Shaping a minibinder against YobM

A leucine on a helix of YobM, an uncharacterized protein from Bacillus subtilis, was the landmark of this site. It lay between a tyrosine and a phenylalanine in a hydrophobic patch, with glutamates scattered over the surrounding helix, loops and strands. The starting design, a helical minibinder of 65 residues, covered that patch with aromatic side chains.

Target sequence: MTNFVHKTVNGLKSLLDEKGAIKLFCSEGDIMEFLVTFSQDKATLNDIQSFEAKHQLTLPQDYQKFMTLHNGAKIFEILSDGENIGGGLQLFSLEEIEEELKYEDLFEDINGIPIGYLLEECHLMIDKDKVNQGDPNYLYIFESGLEYNPLNLNFEKFLDRYILANGEPFWDWRYYTAENYYRTR

Starting binder: SEAESRALLKRLVHEAFMIGRRAEGPPEESEYREVIERSEELSPANRAKFERLLNKFFNYFGVKR

Computed backbone of the complex, before any changes:
Amino acid sequence: MTNFVHKTVNGLKSLLDEKGAIKLFCSEGDIMEFLVTFSQDKATLNDIQSFEAKHQLTLPQDYQKFMTLHNGAKIFEILSDGENIGGGLQLFSLEEIEEELKYEDLFEDINGIPIGYLLEECHLMIDKDKVNQGDPNYLYIFESGLEYNPLNLNFEKFLDRYILANGEPFWDWRYYTAENYYRTR
Amino acid sequence: SEAESRALLKRLVHEAFMIGRRAEGPPEESEYREVIERSEELSPANRAKFERLLNKFFNYFGVKR
Repeated sequence: MTNFVHKTVNGLKSLLDEKGAIKLFCSEGDIMEFLVTFSQDKATLNDIQSFEAKHQLTLPQDYQKFMTLHNGAKIFEILSDGENIGGGLQLFSLEEIEEELKYEDLFEDINGIPIGYLLEECHLMIDKDKVNQGDPNYLYIFESGLEYNPLNLNFEKFLDRYILANGEPFWDWRYYTAENYYRTR
Repeated sequence: SEAESRALLKRLVHEAFMIGRRAEGPPEESEYREVIERSEELSPANRAKFERLLNKFFNYFGVKR
């Protein structure tokens, strides 16, 4: 199975200025400035295999590819008058995933792997059962520990679409019209 | 409306979790006063859900009462 994670990451990097910033047109009609930070740290295959063994989990191959390029990232944090005011997508390092796993028993969704944080409110999650079944559509959003929202995407596709959407929550668009809902099936 | 109550529920659950997560030791119960007060605006069903989760957070974080 081939994946495009390396191309997607390099494509985004090529658009950044010397500060790691990019100006993008957003849905509200404004040009916004964002910060994109990729960790210089990289997970080795041994790091990933040790993590999987320690936590008795399996990470999908396209997501592992990202981790071997960068052990963490923050994509499209908002810059306002030169100030980083947060937001965007945080992709966790292996260490950050381990920290998040400490809280899994507090919530009823115990069969997912938290790999990121969206807008400082929602977790981007890997569905362990779908990975174990070989289902490529393993991502979901877990809102405030209460709501499971399947994305029907793998990591490779999610990252590409999130970047093409300039960090907009493209998965919400299907709820606004019956026609859009029908088309996403 | 139920949609407004559900949105408030999500926000209050997040805020309550972050109080415990960000604390450097067991939080005081008084640190939760505002989220508890705002929970009175929830529908009865959503308030029950909030209270169940809040109790789990209190136990996990060792909240002082």

All structures here were computed, and each verdict on binding came from those models rather than from measurement.

The binder used its first and third helices. Its F17, F57, Y60 and F61 surrounded the target's patch of Y103, L106 and F107, while its R21 formed a salt bridge with target E100. Further along, binder L9, V13 and L53 met target L146, and binder R6 and K10 faced the acidic pair E143 and E147. Each step was made on the best design so far and compared with it.

The first step combined K10Q and H14K in helix 1 with F61V in helix 3, and was predicted to weaken binding. Binder K10 had formed salt bridges with target E143 and E147, H14 had hydrogen-bonded to the backbone of E120, and F61 had rested against Y103 and L106. The mutant could not be placed reliably on the target. Losing a charge at one end and a ring at the other was plausibly costly, but the three effects could not be separated.

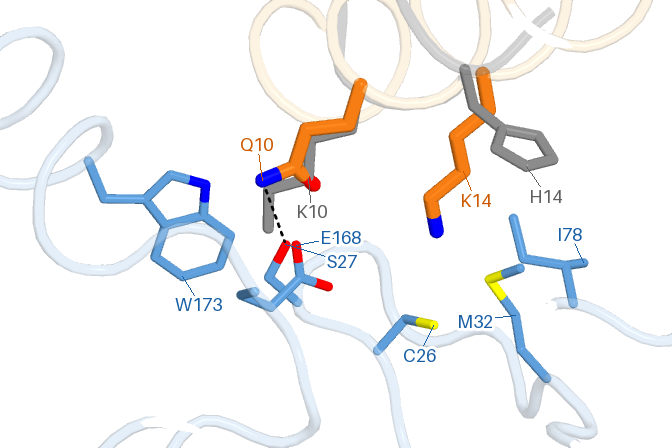
K10Q and H14K near target C26, S27, M32 and W173, with the old binder laid onto the new pose, old side chains in gray, new ones in orange and target residues in blue. The close-ups each come from a single predicted structure, whose polar contacts are dashed; the text counts only contacts that most of the models share.

Y60F, in helix 3, left predicted binding about the same and was not kept. Removing the hydroxyl cost a hydrogen bond to the backbone of target K102, but the ring stayed against Y103 and L106. Either that bond contributed little, or small shifts elsewhere, including a new hydrogen bond from binder H14 to target E121, made up for it.

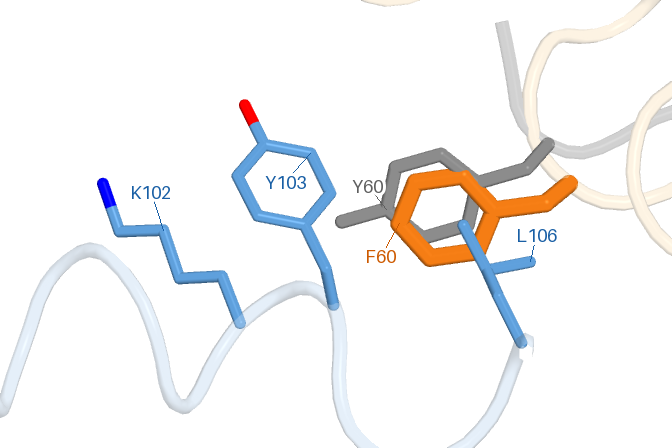
Y60F beside target K102, Y103 and L106.

Together, H14F, E29P and Y60K were predicted to strengthen binding. Where the histidine had offered a hydrogen bond, F14 lay against target Y117, E120, E121 and C122, and binder M18, a turn away, now reached Y117 too. K60 preserved the tyrosine's contacts with target K102, Y103 and L106 and added a salt bridge with D105. Lysine suits such a border, since its methylenes can cover hydrophobic surface while its amine reaches an acid. Position 29, in helix 2, had no lasting contact before or after. No mutation could be credited alone, and all three were carried forward.

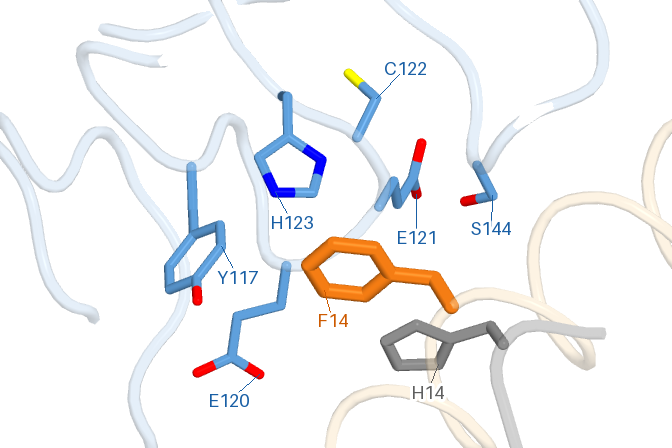
H14F among target Y117, E120, E121 and C122.

A large weakening of binding was predicted for V13H with F14H. In the best design so far, these helix 1 neighbours touched target S144 and the surface around Y117, respectively, and with histidines at both the model found no convincing arrangement. Histidine at 14 had been compatible with docking in the starting design, so a bulkier, polar residue at 13 was a reasonable suspect, though it was never tested alone.

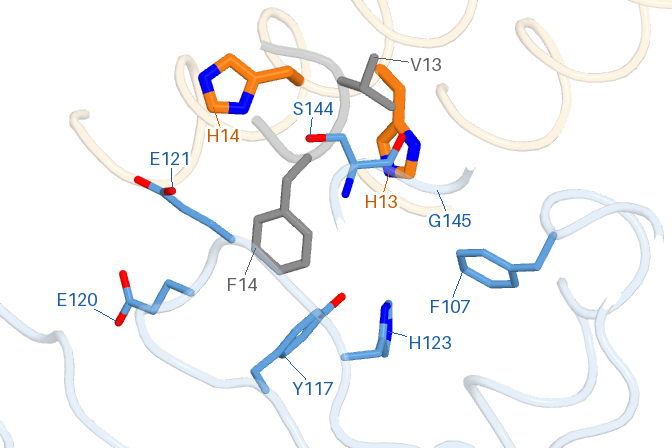
V13H and F14H with target F107, Y117, E120, H123 and S144.

F14R made little difference to predicted binding, and the phenylalanine stayed. Of the ring's target partners the arginine retained only E121, and binder M18 lost Y117, while binder K10 gained contact with S144 and L53 with F107. A long, positive side chain may have been tolerable among these glutamates, although no salt bridge appeared.

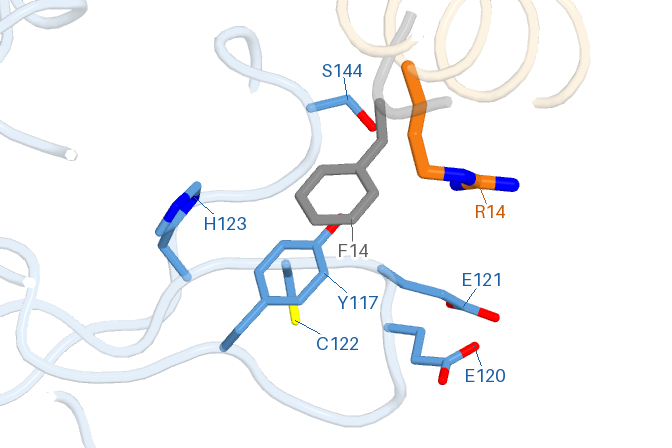
F14R beside target Y117, E120, E121 and C122.

The pairing of K10R and K60Q was predicted to weaken binding sharply. Both lysines had been engaged with target acids, K10 with E143 and E147 and K60 with D105, and the mutant had no dependable pose. Glutamine cannot form a salt bridge, and arginine keeps the charge but changes its reach and shape. Either change, or both, could have been responsible.

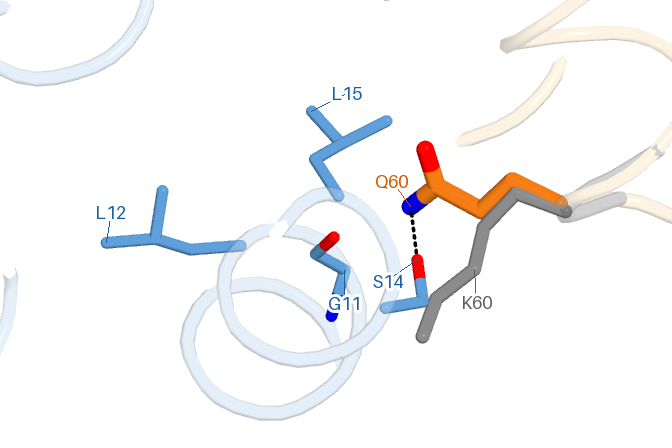
K60Q near target G11, L12, S14 and L15, with the old binder laid onto the new pose.

With F14Y, binding was predicted to weaken. The tyrosine hydrogen-bonded to the backbone of target E120 and stayed against that residue, but gave up Y117, E121 and C122. Binder M18 also lost Y117, and K60 lost Y103. New polar links, from binder R11 to target E121 and from R21 to Y117, did not compensate. Satisfying the hydroxyl seemed to draw the ring away from a better seat.

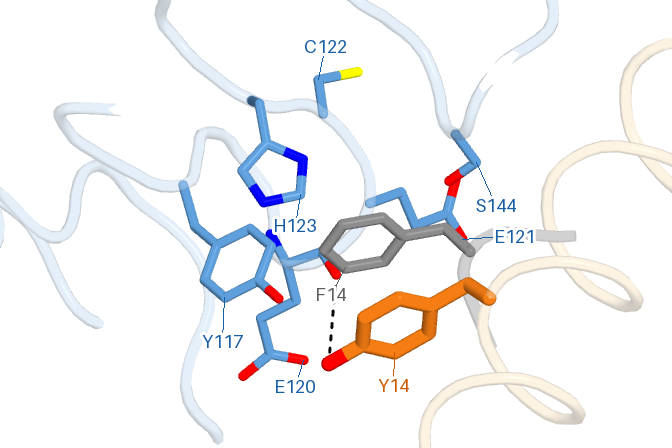
F14Y beside target Y117, E120, E121 and C122.

L9I, V13L and F14Y, all in helix 1, were predicted to weaken binding as a group. The original residues had touched target L146, S144 and the Y117 surface, respectively, but the new complex was too uncertain for contacts to be read. Each exchange was conservative, yet together they altered branching and bulk along one face of the helix, which may have spoiled its fit.

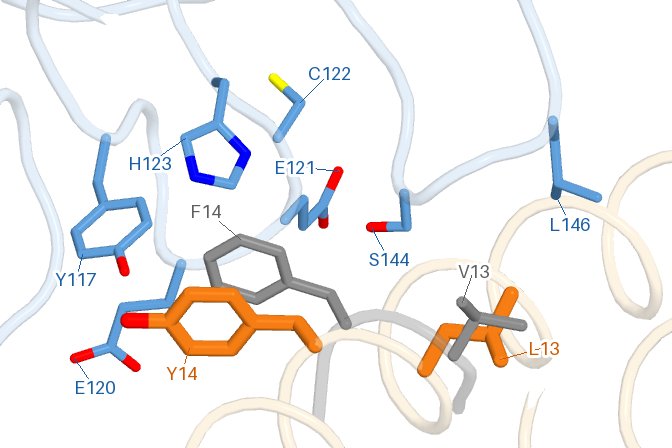
V13L and F14Y with target Y117, E120, S144 and L146.

F58L, in helix 3, was predicted to strengthen binding and joined the best design so far. Neither phenylalanine nor leucine made a persistent contact with the target, and the only gain was a distant salt bridge between binder R22 and target E120. The smaller side chain may have let the helices settle differently, but the contacts did not really explain the result.

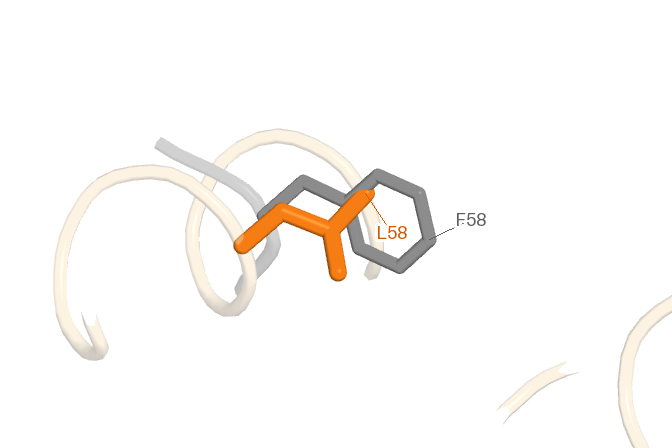
F58L, with no target residue close enough to be drawn.

On this new background, F14Y was again predicted to weaken binding. F14 had been seated against target Y117, E120, E121 and C122, with a backbone hydrogen bond to S144, whereas the tyrosine version could not be docked with any assurance. The extra hydroxyl thus appeared unwelcome with either residue at binder position 58.

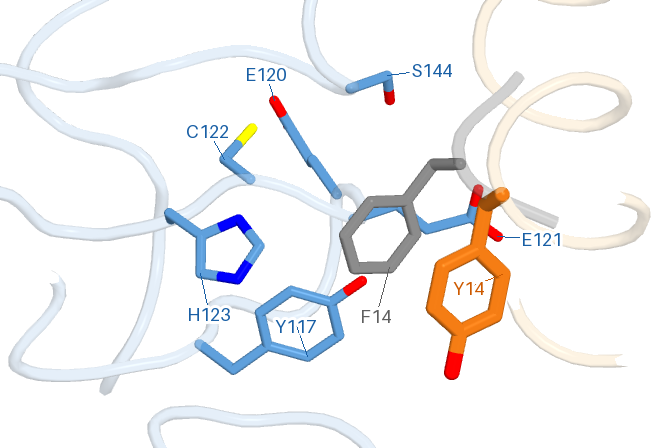
F14Y among target Y117, E120, E121, C122 and S144.

E28D, in a binder loop, and A45E, in helix 3, left predicted binding essentially unchanged, and the pair was set aside. Neither position engaged the target steadily in either form. Elsewhere, binder V13 gained target L146 and R21 lay more closely against E100, while F17 lost Y103 and the R22 salt bridge to E120 disappeared. These shifts apparently balanced out.

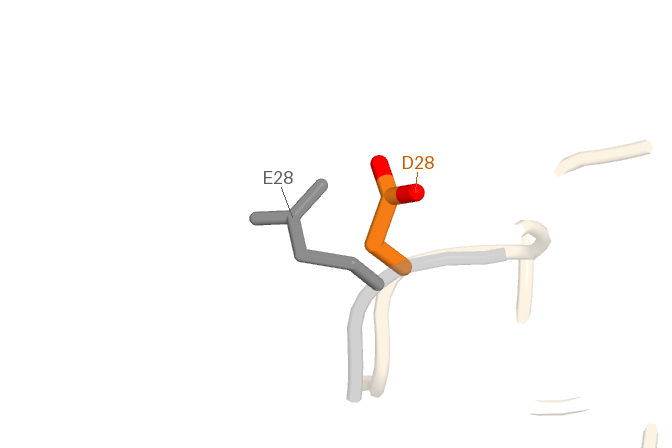
E28D, with no target residue near enough to be shown.

When E28D came with K49I, the step was predicted to strengthen binding, and both mutations were kept. D28 remained away from the target. In helix 3, K49 had made no regular contact, and the isoleucine just grazed target L146. A nonpolar neighbour would suit that leucine, and the earlier neutral step containing E28D pointed toward K49I. Still, K49I was not tested alone, and so faint a contact was a thin explanation.

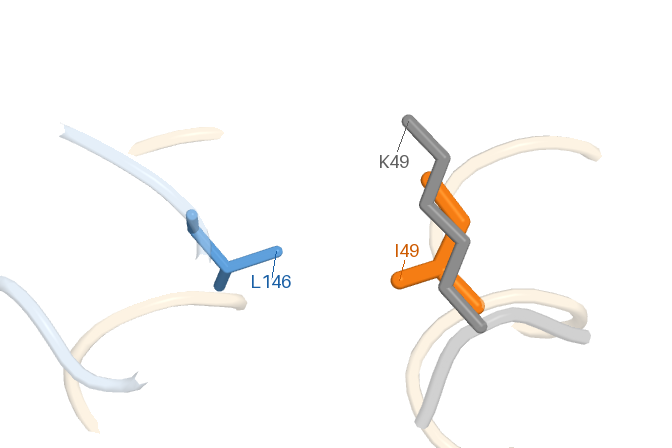
K49I beside target L146.

R22K, N59D and K60F were predicted to weaken binding greatly. Binder R22 had only brushed target E120, and N59 had no stable partner, but K60 had linked the backbone of K102, the charge of D105 and the hydrophobic patch. No trustworthy pose emerged. The step removed that amine and put an acid next door, probably a poor combination opposite an acidic surface.

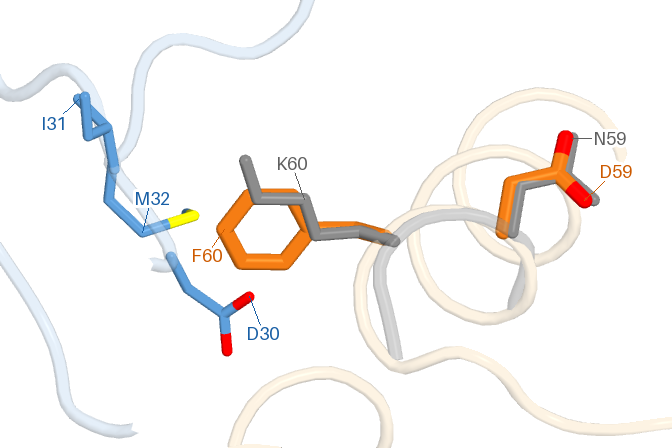
N59D and K60F near target D30, I31 and M32, with the old binder laid onto the new pose.

Predicted binding held steady with F57M, which was not adopted. The methionine in helix 3 covered target L106 and F107 as the phenylalanine had, and binder K56 picked up a salt bridge with E108. A flexible hydrophobic side chain of similar reach seemed able to stand in for the ring.

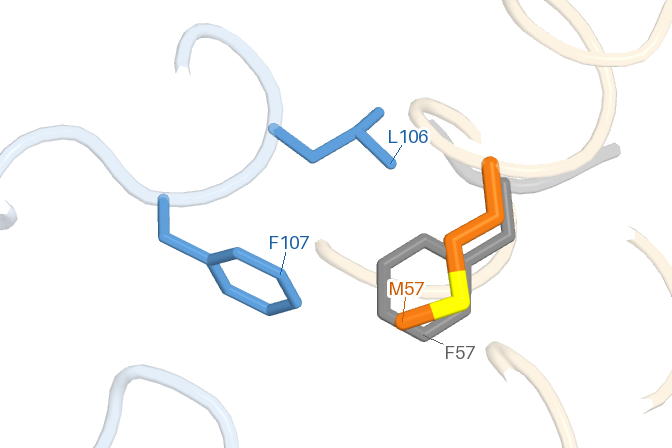
F57M against target L106 and F107.

For L9I, K56L and F57I, the prediction was much weaker binding. Binder L9 had touched target L146, K56 had leaned on L106 and hydrogen-bonded to its backbone, and F57 had covered L106 and F107. The mutant's position on the target was unresolved. A leucine side chain cannot donate that hydrogen bond, and isoleucine is shorter than phenylalanine or methionine and branches close to the backbone, so hydrophobicity alone was probably not enough. The blame could not be divided among the three.

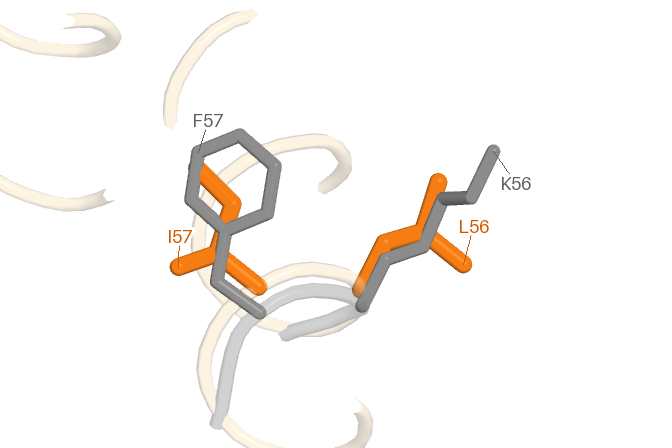
K56L and F57I, with the old binder laid onto the new pose and no target residue close enough to be drawn.

R21K, in helix 1, was predicted to weaken binding severely. The arginine had formed a salt bridge with target E100 while lying against Y103, and with lysine no reliable complex was obtained. Because this was a single mutation that preserved charge, shape was the likely issue. Arginine's longer side chain and flat guanidinium can meet a carboxylate and an aromatic ring at once, which a lysine amine does less readily.

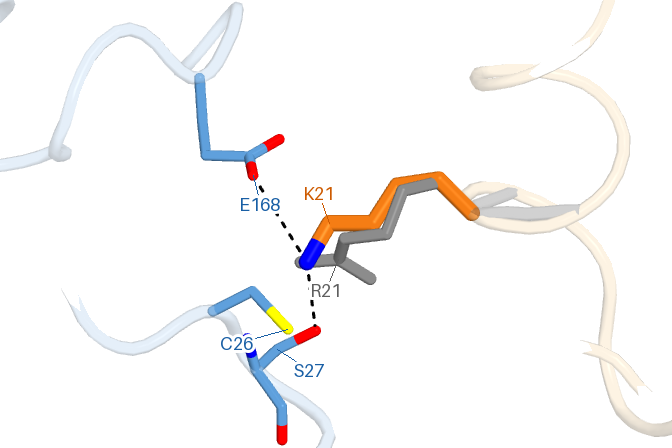
R21K near target C26, S27 and E168, with the old binder laid onto the new pose.

Combining F14Y, N55G and K60F weakened predicted binding. Y14 hydrogen-bonded to target Y117 and the backbone of E120, but its ring no longer lay against Y117 or C122. F60 stayed on target Y103 and L106 while forfeiting the lysine's bonds to K102 and D105. Position 55 had no settled contact either way, though glycine tends to loosen a helix. The outcome agreed with the earlier tyrosine steps without clearing the other two mutations.

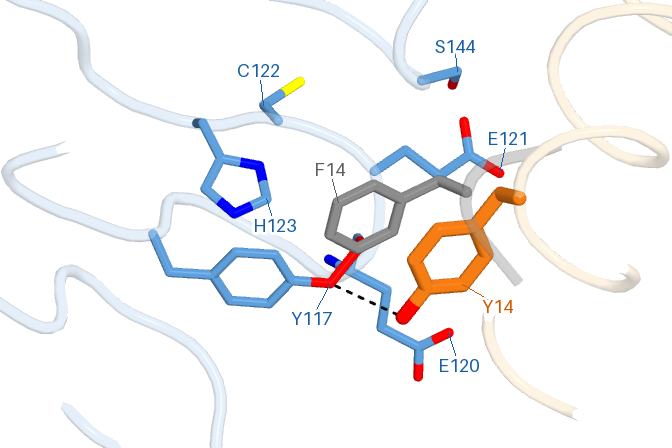
F14Y with target Y117, E120, E121, C122 and H123.

F14T was predicted to weaken binding by a wide margin. Threonine reached only target E121, losing Y117, E120 and C122. Along the same helix, binder K10, V13 and F17 lost close contact with target E143, S144 and H123, respectively, and gains such as a salt bridge from binder K56 to E108 did not offset this. Arginine had also touched only E121 at little cost, so threonine's short, branched, uncharged side chain may have mattered more than the contacts alone showed.

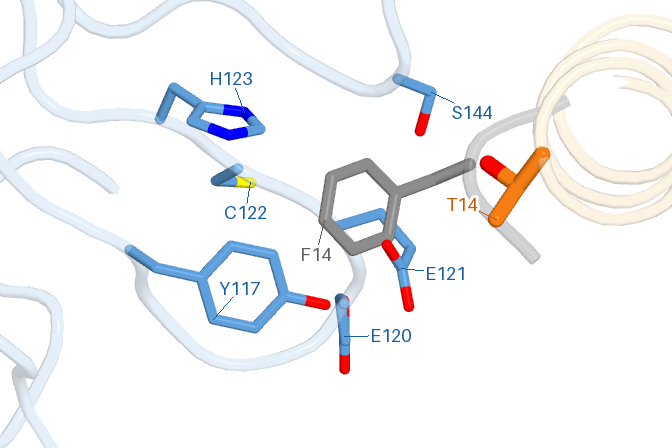
F14T beside target Y117, E120, E121 and H123.

F14R with K60R gave far weaker predicted binding. R14 touched target E121 and hydrogen-bonded to the backbone of E120, while binder M18 lost Y117 and F17 lost H123. R60 remained on Y103 and L106 but, despite its charge, made neither the D105 salt bridge nor the K102 hydrogen bond. Since F14R alone had been neutral on an earlier background, K60R or the combination was the likelier cause.

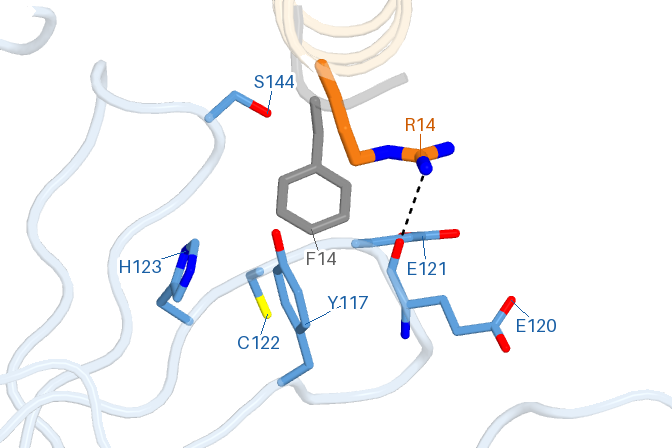
F14R among target Y117, E120, E121 and H123.

The best design overall was the one reached with E28D and K49I, carrying H14F, E28D, E29P, K49I, F58L and Y60K relative to the start. It was predicted to bind far more strongly than the starting design, and its modelled interface was moderately confident.

Final binder: SEAESRALLKRLVFEAFMIGRRAEGPPDPSEYREVIERSEELSPANRAIFERLLNKFLNKFGVKR

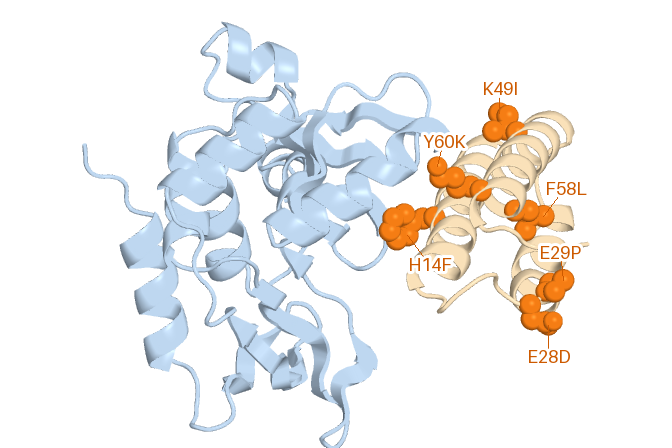
The whole final complex, with the target in pale blue, the binder in pale orange and the side chains that differ from the start as orange spheres.

The predictions favored a binder that covered YobM's Y103, L106 and F107 with large hydrophobic side chains at positions 17, 57 and 61, methionine being acceptable at 57. They favored phenylalanine at binder position 14, with M18 beside it, on the surface around target Y117, and aliphatic residues at 9, 13 and perhaps 49 near target S144 and L146. Around this core, positive binder residues answered the target's acids: R6 with E147, K10 with E143, R21 with E100, R52 with E108 and K60 with D105, while K56 held the backbone of L106. Leucine was preferred at 58 even without a direct contact.

The clearest things to avoid were tyrosine or threonine at 14 and lysine at 21. Bulkier residues at 13, isoleucine at 9 or 57, and replacements for the lysines at 10, 56 and 60 were also disfavored, though only as parts of combined steps. In these models, keeping a charge or adding a hydrogen bond did not make up for a side chain of less suitable shape.